Student: The target is a bacterial DUF234 domain-containing protein: MIVRVLASPAEDAIAVEPRAFVRPDGRFDVARLLREFAAFWREHGAVLAGRMPYHEVAPQLVLMAYLQRVVNGGGHVDREYGVGRGRIDLLVRWPHTGEDGKRAWQREAIELKVWRAGERDPLPKALTQIDATLDGLSLDTGVVVIFDRRPGADPESGTRFEEALTPSGRRVTVLRA

The starting minibinder is: MEFSEEYEKVKEKLEEDEKEFVDTLVKNMDREGAAILVEKIFEHFSDLSEDFLKALRYILEEARK

Computed backbone of the complex, before any changes:
């Protein structure tokens, strides 16, 4: 009781109302979602990812559940969405009222990567891959999530955000989890 | 979420890492998130232990109430 009572509101973000992720202009706040997932993952990722059969995919399932739960308040999550000859792992589609007063669709492309022992950092290849996908979708920004499954990886200390530019200069938010 | 004595009996049969998993899930995810996660687990895995499957079923049932 006393431990929970003294916790700050900002650190009490275990289950956030889906409407809390909608900006005043009606757009989906993907950055807030990613920050809250990262906080959740820092606290629980080692347990949730490390004990399941086929645990290579377990982190992706947890992220997808978290994302789907929030987006169900007004949008859609598409898996393995086709773009020309390529494919993006996750595409969020969120309806809002555009500046012209007409219905508009915000789209957020999320590429998922796993970093395994003996492999180089997947970020450079991920940036090249998402660059082509963002171009095909006519998007200026995207998200890359890299799950670190190397021995010694620790979600509590290792979960962090970076920003990167694709080869064509598109801005990508990188979540290392 | 609140769980029956039947769930607690099944949970006591779980391996410690399975027990930690379900405890973490039910304490830290809301009903909708828990239900979605359990459904995706069932979609992607076919060889879970009988007790773990049963515990996850209880969680899904409670989450859907």
């Amino acid at each position: 009781m006393i431990v929970r009572v003294l916790a700050s509101p900002a650190e009490d973000a275990i289950a956030v109302e889906p409407r809390a992720f909608v900006r005043p202009d009606g757009r989906f706040d993907v950055a807030r979602l990613l920050r809250e997932f990262a906080a959740f993952w820092r606290e629980h990722g080692a347990v949730l990812a490390g004990r399941m059969p086929y645990h290579e995919v377990a982190p992706q399932l947890v992220l997808m559940a978290y994302l789907q739960r929030v987006v169900n308040g007004g949008g859609h999550v598409d898996r393995e969405y086709g773009v020309g000859r390529g494919r993006i792992d996750l595409l969020v589609r969120w309806p809002h009222t555009g500046e012209d007063g007409k219905r508009a669709w915000q789209r957020e492309a999320i590429e998922l990567k796993v970093w395994r022992a003996g492999e180089r950092d997947p970020l450079p290849k991920a940036l090249t891959q998402i660059d082509a996908t963002l171009d095909g979708l006519s998007l200026d920004t995207g998200v890359v999530v890299i799950f670190d499954r190397r021995p010694g990886a620790d979600p509590e200390s290792g979960t962090r955000f970076e920003e990167a530019l694709t080869p064509s200069g598109r801005r990508v938010t990188v979540l290392r989890a | 979420m609140e769980f029956s004595e039947e769930y607690e009996k099944v949970k006591e049969k779980l391996e410690e890492d399975e027990k930690e998993f379900v405890d973490t899930l039910v304490k830290n995810m809301d009903r909708e998130g828990a239900a979605i996660l359990v459904e995706k687990i069932f979609e992607h895995f076919s060889d879970l232990s009988e007790d773990f499957l049963k515990a996850l079923r209880y969680i899904l049932e409670e989450a859907r109430k």

Tutor: Every structure and binding outcome here is computed, with nothing measured.

Student: The first mutant is E32S/K40A. Binder Glu32 hydrogen-bonds to target Asn72, while Lys40 lies against target Leu61 and Met64, near Arg79. Is this a gain or a loss for binding?

Tutor: A predicted loss, with no reliable placement on the target. Shortening both side chains may remove useful contacts, but their effects can't be separated.

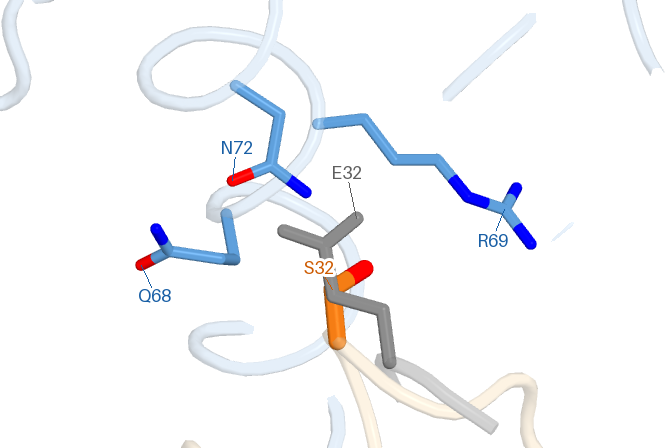
E32S beside target Gln68, Arg69 and Asn72, with the old side chain gray, the new one orange and target residues blue. Throughout, dashed lines are the polar contacts of just the one model drawn; the discussion ignores those that don't recur across predictions.

Student: In E20D/N28W/L37M/L48A, binder Glu20 grazes target Val47, Asn28 touches Ile14 and hydrogen-bonds to His44, Leu37 meets Leu61 and Val62, and Leu48 lacks a steady partner. Upgrade or downgrade?

Tutor: A predicted downgrade, without a dependable binding position. Tryptophan might crowd the space asparagine fills, though any of the four could contribute.

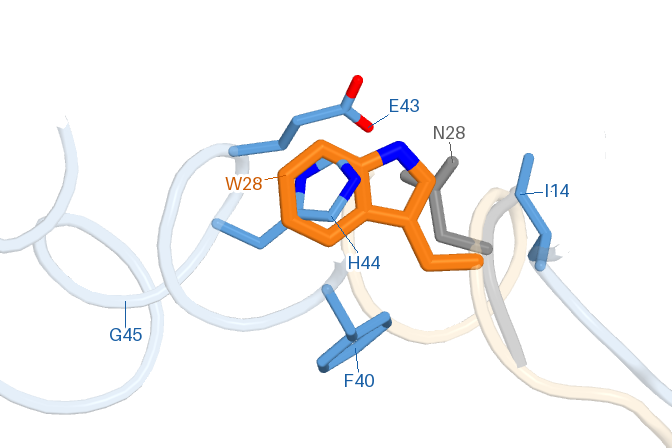
N28W overlaid on the earlier pose, near target Ile14, Phe40 and His44.

Student: Should I expect F21I/I36F/H44Y/D47T to boost binding? Binder Phe21 contacts target Leu48 and Met52, Ile36 contacts Ala65 and Gln68, His44 contacts Leu61, and Asp47 has no regular partner.

Tutor: No, expect a decline. The binder finds no convincing fit, perhaps because three contacting side chains change shape together.

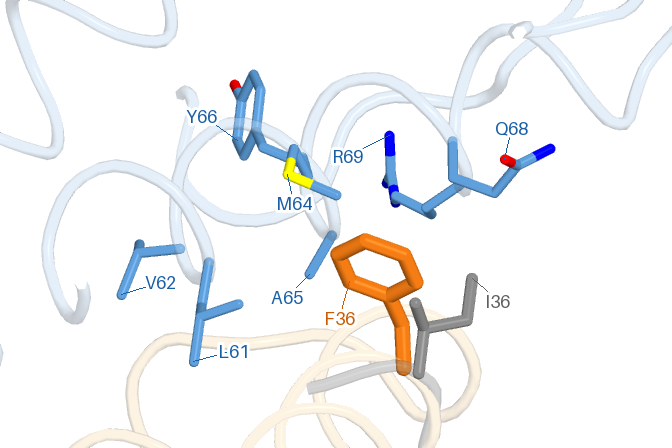
I36F overlaid on the earlier pose, near target Ala65, Gln68 and Arg69.

Student: On the binder's third helix, Gly33 skims target Ala65 and Arg69, and His44 touches Leu61. If I introduce G33Q/H44N, does binding go down?

Tutor: No, predicted binding rises sharply, making this the best design so far. Gln33 reaches target Val16, Tyr66 and Arg69, while Asn44 keeps the Leu61 contact. Binder Glu18 picks up target Met52, and Glu32 trades its Asn72 hydrogen bond for a salt bridge to Arg69. Glutamine plausibly fills empty space and steadies the helix, but neither substitution is tested alone.

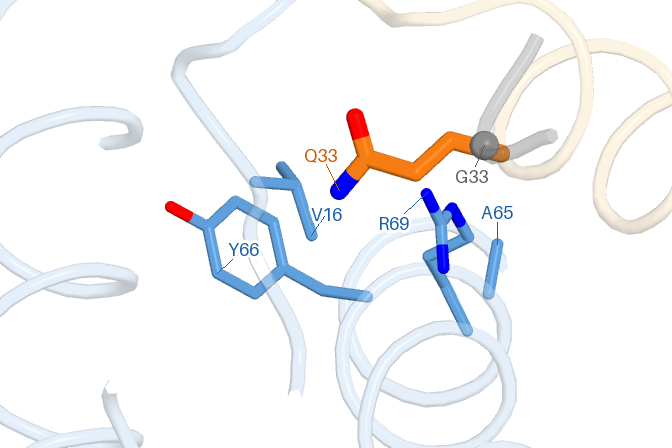
G33Q among target Val16, Ala65, Tyr66 and Arg69.

Student: Building on that, is E43F a gain or a loss? Binder Glu43 only brushes target Arg79.

Tutor: Seemingly a large loss, with no trustworthy pose predicted. That light contact explains little, though the negative charge may help offset the arginine's positive one.

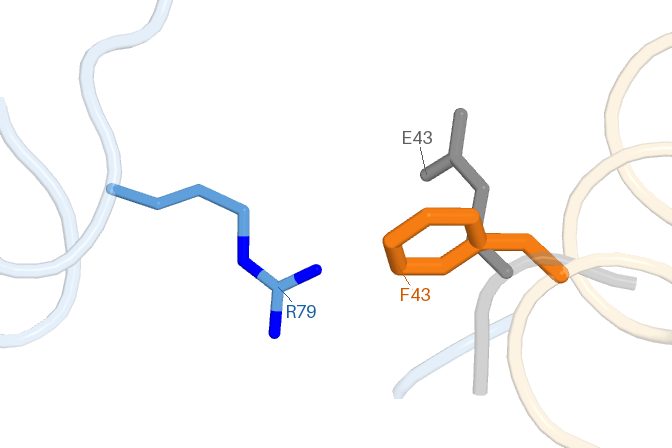
E43F beside target Arg79.

Student: Binder Lys40 rests against target Met64, close to the similarly charged Arg79. Is K40L an upgrade or a downgrade?

Tutor: A predicted upgrade, and we keep it. The binder shifts, and Leu40 nestles against target Leu61, Met64 and Ala65. Binder Leu37 also gains Ala65, while Phe21 exchanges target His55 for Met52. Leucine probably suits this nonpolar helix face while removing charge repulsion.

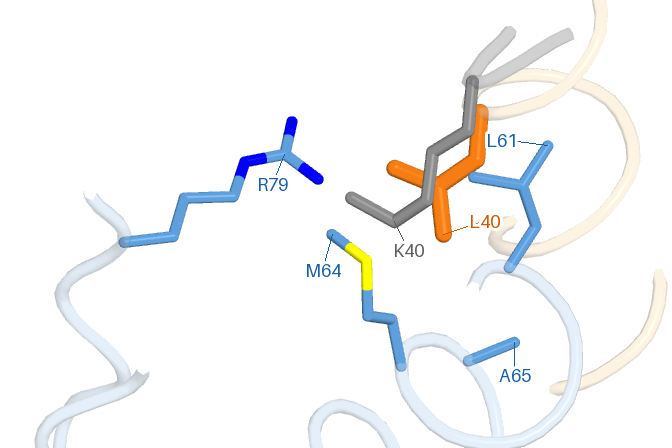
K40L with target Leu61, Met64, Ala65 and Arg79.

Student: Should I expect I36N to boost binding? Binder Ile36 sits against target Ala65, Gln68 and Arg69.

Tutor: No, expect a steep decline. Asn36 hydrogen-bonds to the target's Ala65 backbone and still touches Gln68, but the binder moves. Its Asp30 loses a hydrogen bond to the target's Val16 backbone, and both Asp30 and Glu32 lose packing against Arg69. One new polar bond apparently can't replace isoleucine's hydrophobic support.

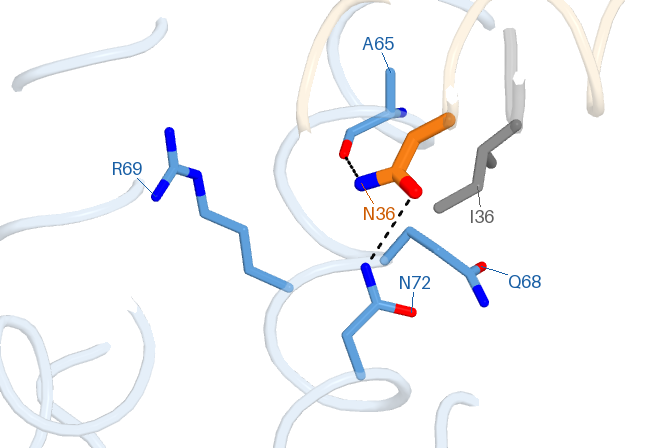
I36N near target Ala65, Gln68, Arg69 and Asn72.

Student: Glu20, on the binder's second helix, hardly reaches target Val47. If I introduce E20K, does binding go down?

Tutor: No, it holds steady in the prediction, so the best design so far stays. Lysine makes equally faint contact, suggesting charge matters little at this edge.

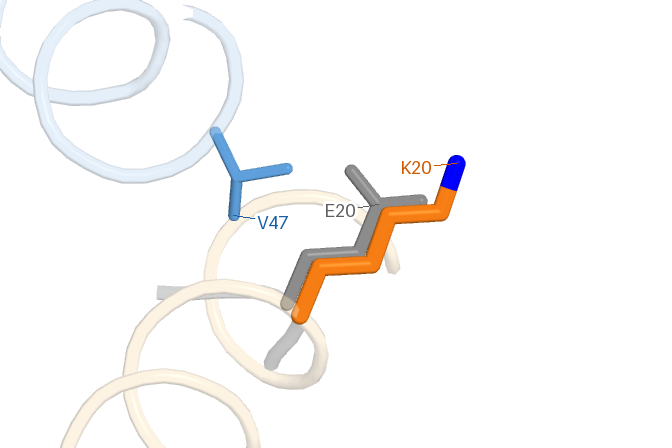
E20K beside target Val47.

Student: Binder Thr24 lies against target His44, Val47 and Leu48. Is T24V a gain or a loss?

Tutor: A predicted gain, and it carries forward. Val24 keeps the same partners, although binder Asn28 loses its hydrogen bond to target His44, and Gln33 leaves target Val16. Valine replaces threonine's hydroxyl with a methyl, preserving the shape and probably suiting this largely greasy patch better.

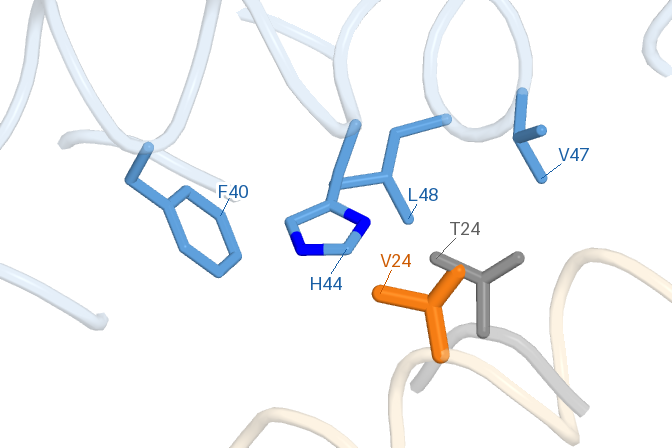
T24V with target Phe40, His44, Val47 and Leu48.

Student: Next is E20K/D30S/L37F/N44G. Binder Glu20 grazes target Val47, Asp30 touches Ala15 and forms a salt bridge with Arg69, Leu37 meets Leu61, Val62 and Ala65, and Asn44 meets Leu61. Upgrade or downgrade?

Tutor: A major downgrade, as modelled. The pose changes: Ser30 only skims target Ile14, Phe37 loses Ala65, Gly44 has no lasting contact, and Lys20 remains peripheral. Binder Glu32 and Gln33 also let go of target Arg69. Losing that charged cluster is a plausible cause, though the substitutions are entangled.

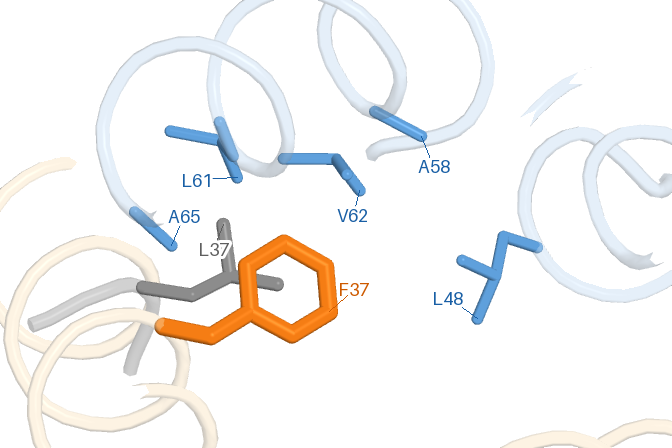
L37F near target Leu61, Val62 and Ala65.

Student: Should I expect D30N alone to boost binding? It alters the binder's loop aspartate that touches target Ala15 and pairs with Arg69.

Tutor: No, expect a severe decline. The binder shifts and Asn30 scarcely touches target Arg69. Binder Glu32 and Gln33 lose that arginine too, although Gln33 gains target Tyr66. Asparagine is nearly aspartate's size, so the negative charge probably anchors this cluster, which also fits the serine mutant.

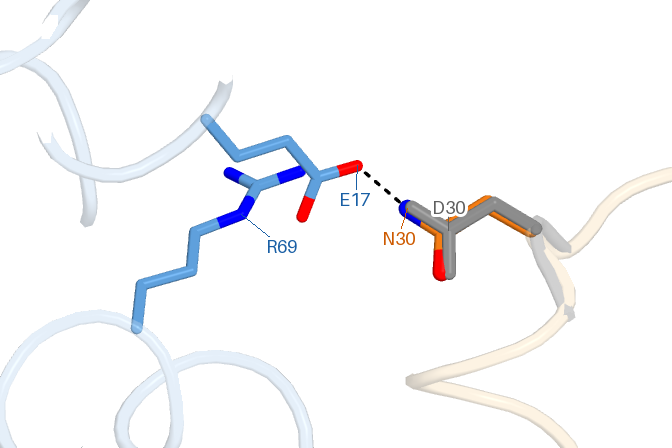
D30N near target Glu17 and Arg69, with the old binder overlaid on the new pose.

Student: Binder Leu25 makes only glancing contact with target Leu48. If I introduce L25P, does binding go down?

Tutor: Yes, predicted binding drops. Pro25 has no steady target contact. Proline lacks a backbone NH, so it likely disturbs the binder's second helix.

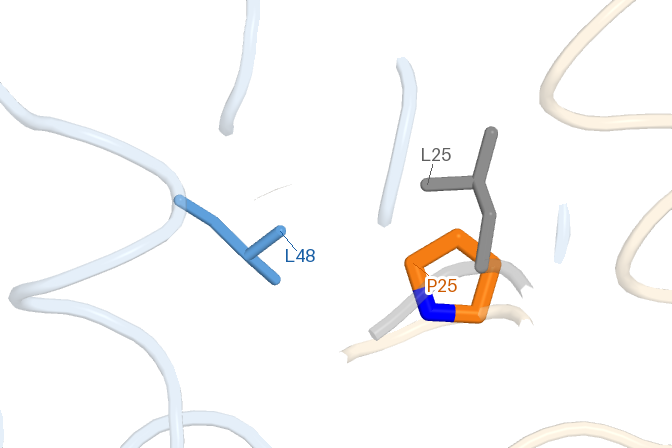
L25P beside target Leu48.

Student: What about M29L/Q33G/L40I/N44H? Binder Met29 touches target Phe40 and Leu48, Gln33 touches Arg69, Leu40 touches Leu61, Met64 and Ala65, and Asn44 touches Leu61. Gain or loss?

Tutor: A heavy predicted loss, leaving no credible pose. It reverses the helpful G33Q/H44N pair, which may be enough, but the two reshaped hydrophobic side chains could also matter.

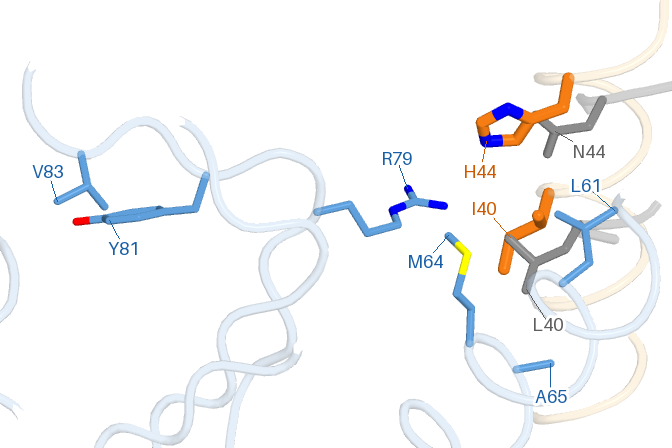
L40I and N44H near target Leu61, Met64, Ala65 and Val83.

Student: In E2K/D17S/E20K/F45I, binder Glu2 has no stable partner, Asp17 brushes target Arg51 and Met52, Glu20 brushes Val47, and Phe45 lies against Tyr54, Val57 and Leu61. Upgrade or downgrade?

Tutor: A computed upgrade, and all four are kept. Ser17 hydrogen-bonds to the target's Arg51 backbone and contacts Met52. Lys20 settles against target Val47, Ile45 retains phenylalanine's partners, and Lys2 stays uninvolved. Binder Asp30 also gains packing against target Val16. Since E20K alone was neutral earlier, serine's bond or isoleucine's fit seem likelier explanations, though neither is isolated.

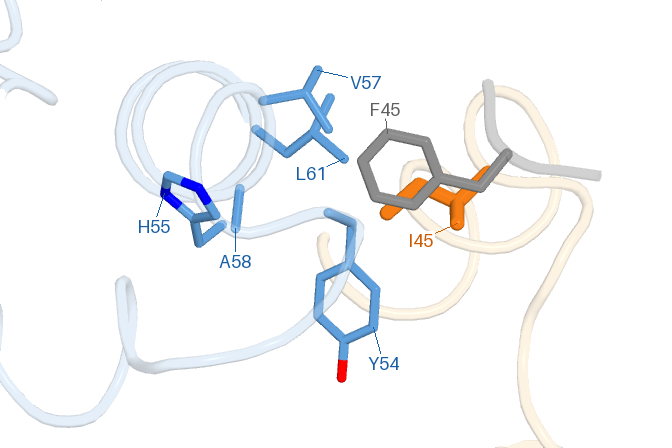
F45I with target Tyr54, Val57 and Leu61.

Student: Should I expect E18I/F21W/L37I/L48Y to boost binding? Binder Glu18 skims target Met52 and Tyr54, Phe21 contacts Leu48 and Met52, Leu37 contacts Leu61, Val62 and Ala65, and binder Leu48 contacts Tyr54.

Tutor: No, expect a sharp decline, with no well-defined complex. Larger rings and altered branching may spoil the fit, but no single substitution can be blamed.

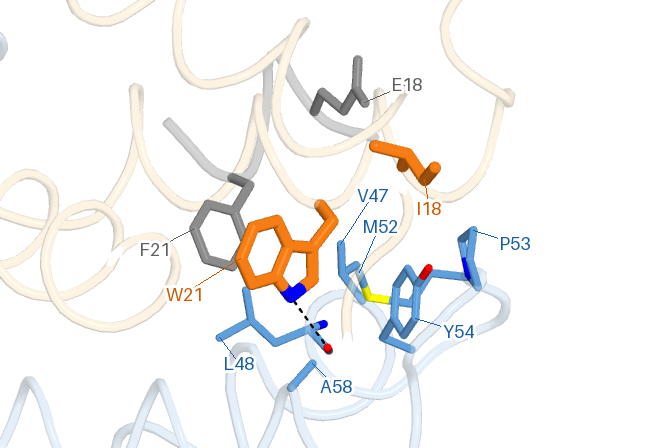
F21W and E18I near target Leu48, Met52 and Tyr54.

Student: Which design is best overall?

Tutor: The one combining G33Q/H44N, K40L, T24V and E2K/D17S/E20K/F45I. It is predicted to bind far better than the start, with a confidently modelled interface.

Its sequence is: MKFSEEYEKVKEKLEESEKKFVDVLVKNMDREQAAILVELIFENISDLSEDFLKALRYILEEARK

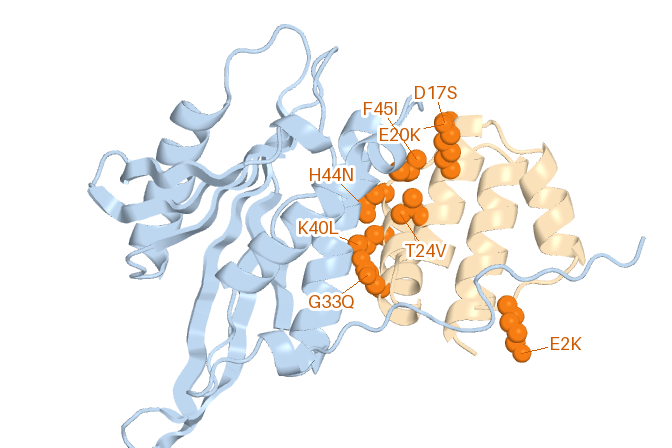
The final complex, with the target pale blue, the binder pale orange and side chains differing from the start as orange spheres.

Student: So what does this target want from a binder?

Tutor: The predictions favor a hydrophobic center bordered by matching charges. Binder Ile36, Leu37, Leu40 and Ile45 supply aliphatic side chains along the target's helical face from Val57 to Arg69, while Phe21 and Val24 cover the patch around target Val47, Leu48 and Met52. Single substitutions support nonpolar residues at binder positions 24, 36 and 40.

Around that center, they favor negative charge on binder Asp30, joined by Glu32 at target Arg69, and on Glu43 facing target Arg79. Binder Arg31 also pairs with target Asp12. Gln33, Asn44 and Ser17 add polar side chains, though their support comes only from combined changes. Binder position 20 tolerates either charge.

The predictions argue against neutralizing binder Asp30, replacing Glu43 with phenylalanine, making position 36 polar, putting lysine near target Arg79, or placing proline in the second helix. Bulkier aromatics at the interface appear only in losing mutants, mostly alongside other changes, so they deserve caution.